The surface this antibody covered was a patch of strands and adjoining loops on an MmpS family membrane protein from Micromonosporaceae, where hydrophobic side chains lay among polar and charged ones. All structures and outcomes here came from computational prediction, and none was confirmed by experiment.

The target sequence, possibly a single domain of the protein: MKRVMATVLIGATVLLSGACGSGDGGKHGEITYEVSGESGATADVTRVLPPEEGGNSSVTFAAQKLPLSQNARISKGTFEVRATASKGAATCRIVVDGKEADKRTGAPGKEVTCKATVAES

The starting heavy- and light-chain variable domains: VH: QVQLVQSGGEVKKPGASVKVSCKASGYTFTKFAISWVRQAPGQGLEWMGWIKPKNGKTNYEQKFQGRVTMTTDTSTGTAYMELRSLTSDDTAVYYCARSLAYVDGSDYPNPLSVWGQGTTVTVSS VL: DIQLTQSPDSLAVSLGERATINCKSSQSLLSYYFGFYLIAWYQQKPGQPPKLLIYWANQQASGVPDRFSGSGSGTDFTLTISSLQAEDVAVYYCQQGYNKTLTFGGGTKVDIK

Co-folded model of the target and the binder:
Amino acid sequence: MKRVMATVLIGATVLLSGACGSGDGGKHGEITYEVSGESGATADVTRVLPPEEGGNSSVTFAAQKLPLSQNARISKGTFEVRATASKGAATCRIVVDGKEADKRTGAPGKEVTCKATVAES
Amino acid sequence: QVQLVQSGGEVKKPGASVKVSCKASGYTFTKFAISWVRQAPGQGLEWMGWIKPKNGKTNYEQKFQGRVTMTTDTSTGTAYMELRSLTSDDTAVYYCARSLAYVDGSDYPNPLSVWGQGTTVTVSS
Amino acid sequence: DIQLTQSPDSLAVSLGERATINCKSSQSLLSYYFGFYLIAWYQQKPGQPPKLLIYWANQQASGVPDRFSGSGSGTDFTLTISSLQAEDVAVYYCQQGYNKTLTFGGGTKVDIK
Repeated sequence: MKRVMATVLIGATVLLSGACGSGDGGKHGEITYEVSGESGATADVTRVLPPEEGGNSSVTFAAQKLPLSQNARISKGTFEVRATASKGAATCRIVVDGKEADKRTGAPGKEVTCKATVAES
Repeated sequence: QVQLVQSGGEVKKPGASVKVSCKASGYTFTKFAISWVRQAPGQGLEWMGWIKPKNGKTNYEQKFQGRVTMTTDTSTGTAYMELRSLTSDDTAVYYCARSLAYVDGSDYPNPLSVWGQGTTVTVSS
Repeated sequence: DIQLTQSPDSLAVSLGERATINCKSSQSLLSYYFGFYLIAWYQQKPGQPPKLLIYWANQQASGVPDRFSGSGSGTDFTLTISSLQAEDVAVYYCQQGYNKTLTFGGGTKVDIK
């Protein structure tokens, strides 16, 4: 009963949403990083920067409230998100242009890593 | 539990110096840059500079270059900002603030997620 | 140096209505390889330090109510409060971090009409 209504809302949102087909008009336009976990969990979330941007670098967001969703514009490269939950297990997910590119669930207390490679268009 | 606790307010005469402390707790002090931001009465926010505790690297806003010194004591988890040659234009609330994220090996700028309570510095004759 | 111009200087909005605050940069704030605009938004209430609301143009900071959102591209950025609440009366600042410095806009005071 409630699953049918939630599916309709999520399905309608995806079907009516501009994110899946209208983006900003750029090539490979959008990537979404998602991190989820237990209710009330936080996570240290690390985004790995492409090698050409300032060398081998990463940016880490400490103690982020879950769930976390970050949307960005991209063109090409290898993209990575790592997460370690404050309690329980973390799940990471990378969506490229509306299509899931990776999804993984880590062991409790362990870092989970999701990766996606976006080819040159 | 992440906190920045600043030293108490100060009254200074023109020409003096002030050194404000900022004690950090609840996180790994050396991982995050600390910025100093001031706000004169009735005015907006003015960034003064940042320091990276890991290696002591600083970047000062041009207006303050030569008058400001930012330091850290990693053994106590404390950041300091010293402003010299004070004038009445330096009367303000001084904030320390921690960056939202850290970037290993880079001067990547990032926004300020954790703020101290502010330290009022009054410069008067 | 990068200049940020906020508009309006002040605005009054009825409870439950939308408030829109603009920030214009003297140059593009786009990070070339990541597609992120390096701009943030802060809320400051009297006698309090600023509170981070939005980072990288459109990313909501942890613990910030869903009614706060950021948008924009290039040099033009917007903070939107979709349904103004009484506790949202404050001054709002944009801030850039593009060239290793942090520059704040002049602020926008938001009041209840």

Numbering ran sequentially along each chain, with no antibody scheme. Initially, the third heavy-chain binding loop, CDR-H3, lay along target Val59, Thr60 and Phe61. The first light-chain loop, CDR-L1, reached target Arg47, Leu49 and Arg73, while CDR-L2 met Phe61, Gln70 and Asn71. Each design was built from and compared with the incumbent, the best so far.

## Design 1

Changing light-chain tyrosine 37 to aspartate was predicted to strengthen binding. This CDR-L1 tyrosine had only grazed target Arg73, whereas aspartate formed a salt bridge with it, so pairing opposite charges probably supplied the gain. Light-chain Tyr33 also moved its packing from target Glu53 to Glu52. This design became the incumbent.

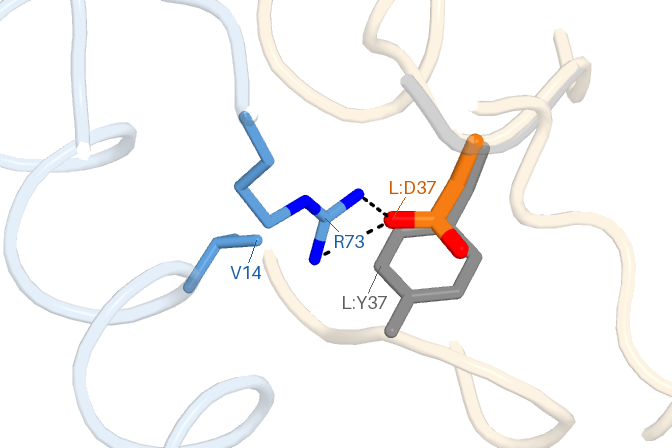
Light-chain tyrosine 37 to aspartate near target Arg73, with the old side chain gray, the new one orange and target residues blue. Each close-up shows one of several predicted models, with close polar atoms joined by dashes; the discussion ignores those that don't recur across predictions.

## Design 2

Three light-chain substitutions, tyrosine 33 to arginine, phenylalanine 36 to tryptophan and glutamine 59 to asparagine, together outperformed the incumbent in silico. Arg33 kept tyrosine's contacts with target Leu49, Glu52 and Ser57, adding a salt bridge to Glu52 and both packing and a hydrogen bond at Pro50. Where phenylalanine had rested on target Asn71 and Ala72, Trp36 packed against Arg47 and Ala72 and hydrogen-bonded to the Asn71 backbone. In CDR-L2, Asn59 bonded to that backbone too, replacing glutamine's glancing contacts.

The added polar pairings plausibly outweighed a lost bond from heavy-chain Gly105 to target Ser57, though no substitution could be credited alone. All three were carried forward.

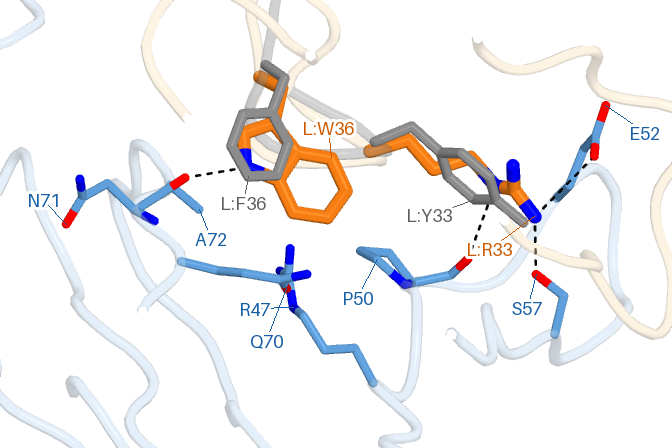
Light-chain tyrosine 33 to arginine and phenylalanine 36 to tryptophan, with target Arg47, Pro50, Glu52, Asn71 and Ala72.

## Design 3

Predicted binding was essentially unchanged by heavy-chain alanine 101 to serine and serine 106 to histidine, combined with light-chain arginine 33 to leucine. In CDR-H3, Ser101 still packed on target Phe61, and His106 bonded to Ser57 instead of Glu52. Leu33 kept packing on target Leu49 and Glu52 but lacked arginine's salt bridge and hydrogen bonds. Either those mattered little or the other substitutions compensated. The incumbent stayed.

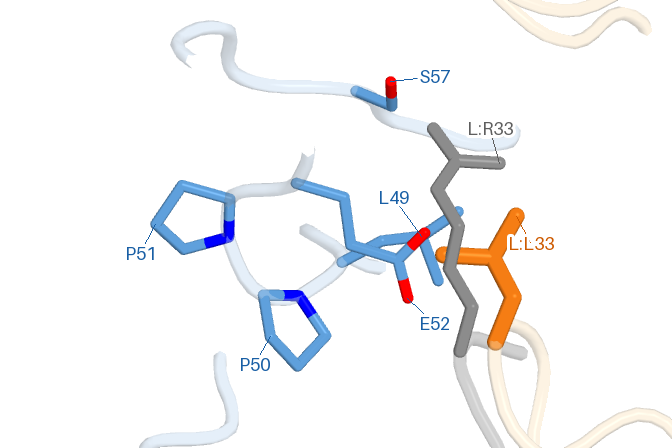
Light-chain arginine 33 to leucine beside target Leu49, Pro50, Glu52 and Ser57.

## Design 4

With heavy-chain tyrosine 102 to serine, the antibody was predicted to bind worse. The backbone at this CDR-H3 position still hydrogen-bonded to the backbone of target Thr60, but the small serine lost the ring's packing on that residue. Light-chain Phe34 newly touched target Val59, apparently without making up the difference. Tyrosine was retained.

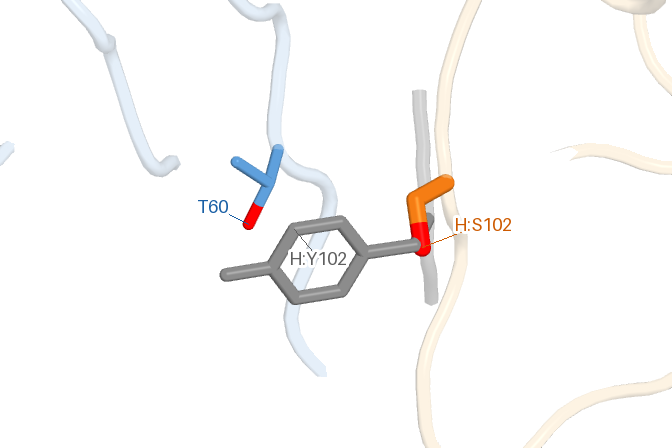
Heavy-chain tyrosine 102 to serine at target Thr60.

## Design 5

Heavy-chain valine 103 to threonine was predicted to boost binding. Valine had packed on target Val59. Threonine, similar in shape but bearing a hydroxyl, instead hydrogen-bonded to the backbone of target Ser58, as did neighbouring heavy-chain Asp104. Exposed backbone along this strand seemed to suit a polar partner, and Thr103 joined the incumbent.

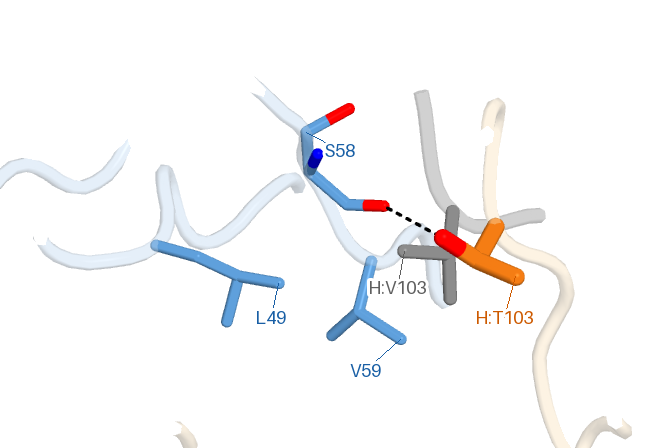
Heavy-chain valine 103 to threonine near target Leu49, Ser58 and Val59.

## Design 6

Heavy-chain tyrosine 102 to lysine underperformed by a wide margin in silico. Lysine preserved both the backbone bond and the packing with target Thr60, so the local contacts did not explain the drop. The antibody's pose shifted, however, suggesting that the flexible, charged side chain seated the loop differently. The substitution was discarded.

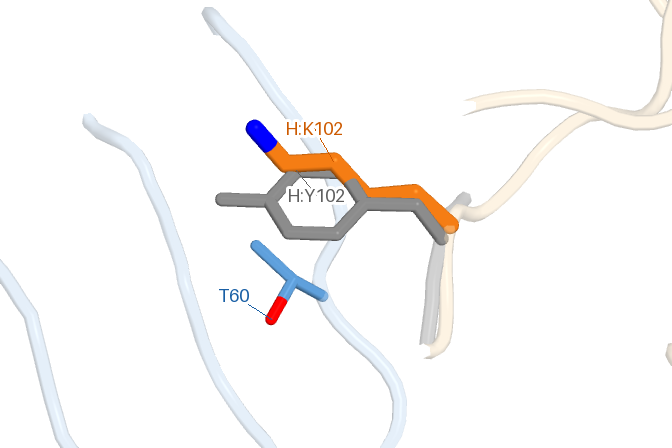
Heavy-chain tyrosine 102 to lysine against target Thr60.

## Design 7

A design combining heavy-chain phenylalanine 32 to leucine with light-chain phenylalanine 34 to tyrosine and leucine 38 to phenylalanine was predicted to bind better. Tyr34, which differed only by a hydroxyl, kept its contacts with target Arg47 and Leu49 while adding packing on Val59 and a hydrogen bond to Asn56. Leu32, in CDR-H1, largely gave up phenylalanine's contact with target Ala62, and position 38 had no steady contact before or after.

The pose shifted here too. Heavy-chain Lys31 gained a salt bridge with target Asp44, heavy-chain Thr103 switched from target Ser58 to Asn56, and light-chain Arg33 released target Ser57. The benefit may have come from this wider rearrangement, and the three substitutions were adopted as a set.

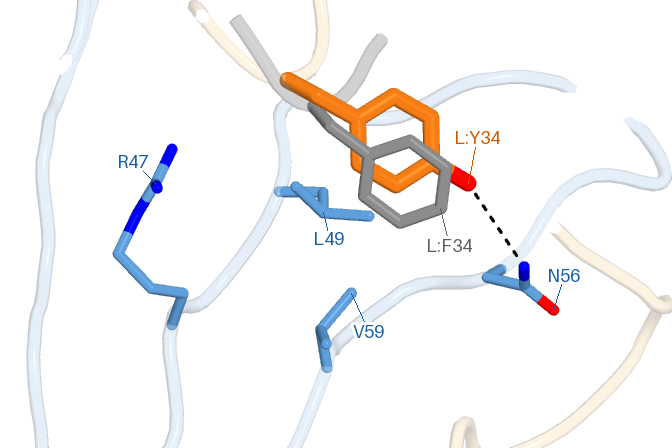
Light-chain phenylalanine 34 to tyrosine among target Arg47, Leu49, Asn56 and Val59.

## Design 8

Together, heavy-chain tyrosine 102 to lysine, aspartate 104 to serine and serine 106 to threonine were predicted to diminish binding. Lys102 lost the packing on target Thr60. Ser104 bonded to target Asn56 and Ser58 but abandoned aspartate's hold on Ser57, while Thr106 merely packed on Asn56, without serine's bonds to it and Gly54. Heavy-chain Thr103 also let go of target Asn56, and light-chain Leu30 of Arg73. The losses were too widespread to blame on one substitution, and none was kept.

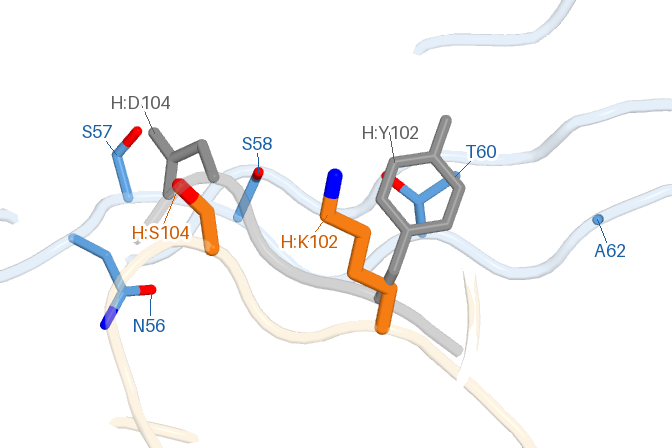
Heavy-chain aspartate 104 to serine and tyrosine 102 to lysine along target Asn56, Ser57, Ser58 and Thr60.

## Design 9

Heavy-chain tyrosine 102 to phenylalanine, with light-chain leucine 30 to isoleucine and arginine 33 to leucine, underperformed in silico. Phe102 preserved both contacts with target Thr60. Ile30 scarcely reached target Arg73, on which leucine had packed, and Leu33 lost the Glu52 salt bridge, the Leu49 packing and the bonds to Pro50 and Asn56. The light-chain losses were plausible causes, although Leu33 had been tolerated in design 3. The incumbent stood.

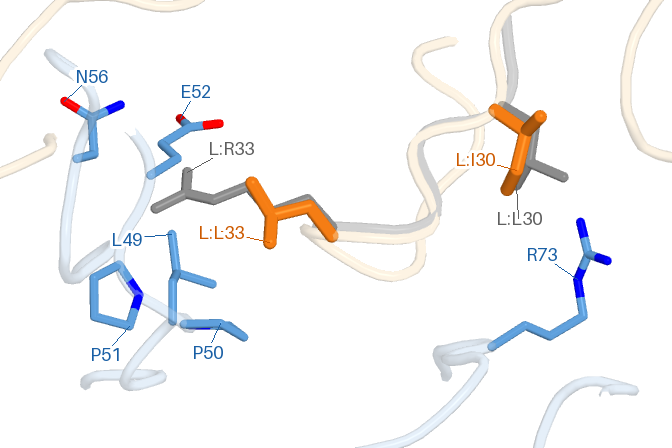
Light-chain arginine 33 to leucine and leucine 30 to isoleucine, with target Leu49, Pro50, Glu52, Asn56 and Arg73.

## Design 10

Tried alone on the current incumbent, heavy-chain tyrosine 102 to lysine was predicted to weaken binding. The backbone bond to target Thr60 survived, but the packing did not. Heavy-chain Asp104 gained a bond to target Ser58, while heavy-chain Lys31 lost its salt bridge to target Asp44 and Thr103 its bond to Asn56. These distant effects suggested that tyrosine helped position the antibody, and it remained.

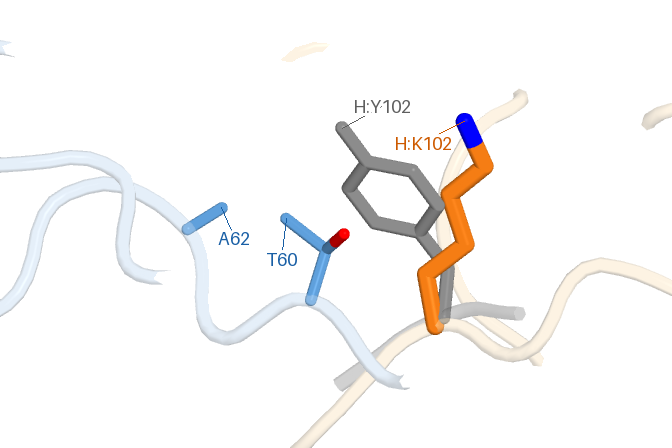
Heavy-chain tyrosine 102 to lysine near target Thr60 and Ala62.

## Design 11

Heavy-chain serine 106 to threonine performed on a par with the incumbent in silico. Threonine kept the backbone bond to target Asn56 but lost the bond to Gly54, and light-chain Leu30 slipped off target Arg73. Neither loss seemed costly, but serine stayed.

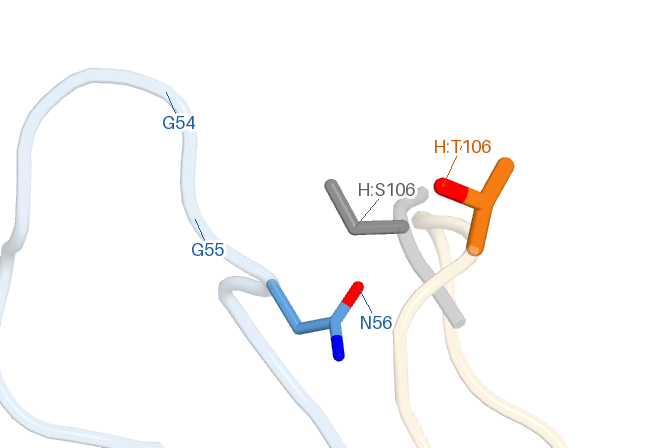
Heavy-chain serine 106 to threonine beside target Gly54, Gly55 and Asn56.

## Design 12

Binding was predicted to worsen with heavy-chain tyrosine 102 to lysine and aspartate 104 to serine, plus light-chain alanine 61 to glutamate. Lys102 again lacked packing on target Thr60, Ser104 traded Ser57 contacts for more bonding to Ser58, and heavy-chain Thr103 lost its bond to target Asn56. Position 61, in CDR-L2, made no steady contact either way. Lysine alone had already been unfavorable, so the other substitutions' roles remained unclear. All were dropped.

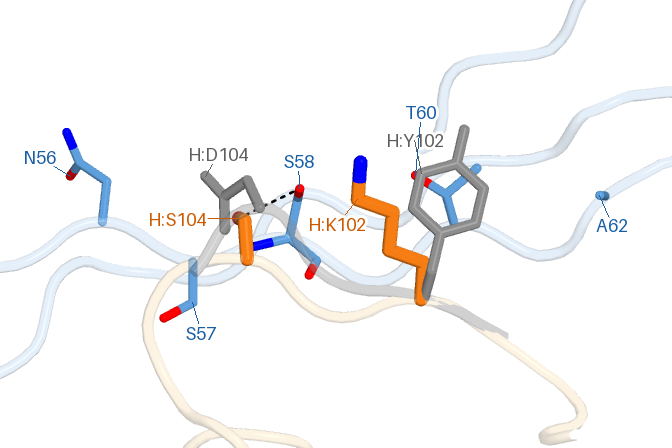
Heavy-chain aspartate 104 to serine and tyrosine 102 to lysine, with target Asn56, Ser57, Ser58 and Thr60.

## Design 13

Heavy-chain serine 106 to aspartate made no appreciable difference to predicted binding. Aspartate only brushed target Asn56, losing serine's bonds to Gly54 and Asn56, while light-chain Asn59 gained packing on target Gln70. The bonds to this glycine-rich loop appeared dispensable. The incumbent was unchanged.

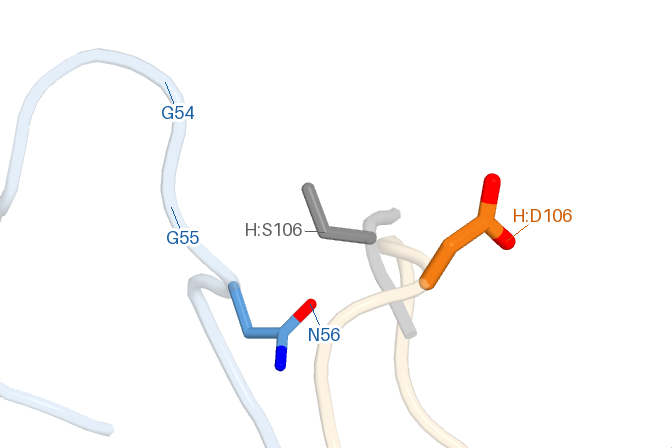
Heavy-chain serine 106 to aspartate near target Gly54, Gly55 and Asn56.

## Design 14

Heavy-chain serine 106 to glutamine roughly matched the incumbent in silico. Glutamine likewise lost both bonds and hardly met target Asn56, and heavy-chain Asp104 lost its bond to the target Ser58 backbone. The position seemed tolerant of varied polar side chains, and serine was kept.

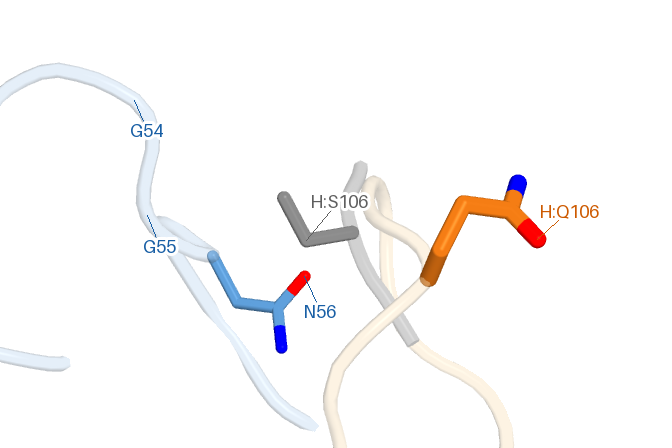
Heavy-chain serine 106 to glutamine by target Gly54, Gly55 and Asn56.

## What the predictions favored

The best overall was design 7, which incorporated designs 1, 2 and 5. It had a confidently modelled interface and was predicted to bind far better than the starting antibody.

Its sequences were: VH: QVQLVQSGGEVKKPGASVKVSCKASGYTFTKLAISWVRQAPGQGLEWMGWIKPKNGKTNYEQKFQGRVTMTTDTSTGTAYMELRSLTSDDTAVYYCARSLAYTDGSDYPNPLSVWGQGTTVTVSS VL: DIQLTQSPDSLAVSLGERATINCKSSQSLLSYRYGWDFIAWYQQKPGQPPKLLIYWANNQASGVPDRFSGSGSGTDFTLTISSLQAEDVAVYYCQQGYNKTLTFGGGTKVDIK

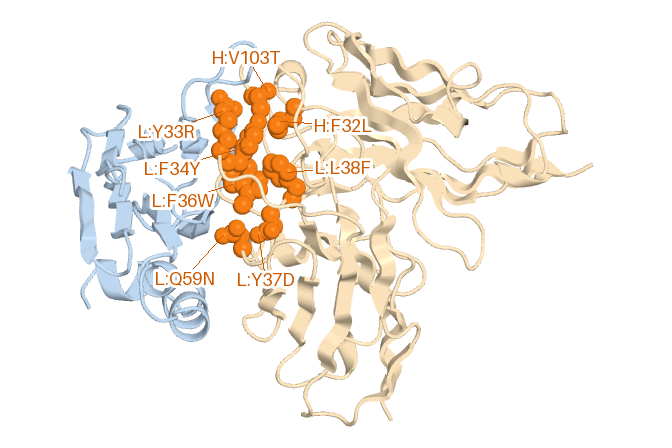
The final complex, with the target pale blue, the antibody pale orange and side chains that differed from the start as orange spheres.

The predictions favored a hydrophobic center, with heavy-chain Leu100 and Ala101 and light-chain Trp36 and Trp56 around target Phe61, and heavy-chain Tyr102 on target Thr60. Beside it, they favored hydrogen-bonding side chains facing target Asn56 through Ser58, notably threonine over valine at heavy-chain 103, with Asp104 alongside.

Opposite charges met around this center: light-chain Arg33 with target Glu52, and heavy-chain Lys31 with target Asp44. Aspartate was preferred to tyrosine at light-chain 37, although its salt bridge to target Arg73 was not among the final contacts. Light-chain Tyr34 and Trp36 offered large rings against target Leu49 and Arg47, and Asn59 an amide for the Asn71 backbone, but these three and Arg33 were supported only in combination.

The substitutions to avoid were serine and lysine at heavy-chain 102, where a backbone bond alone appeared insufficient. Varying heavy-chain 106 offered no predicted gain.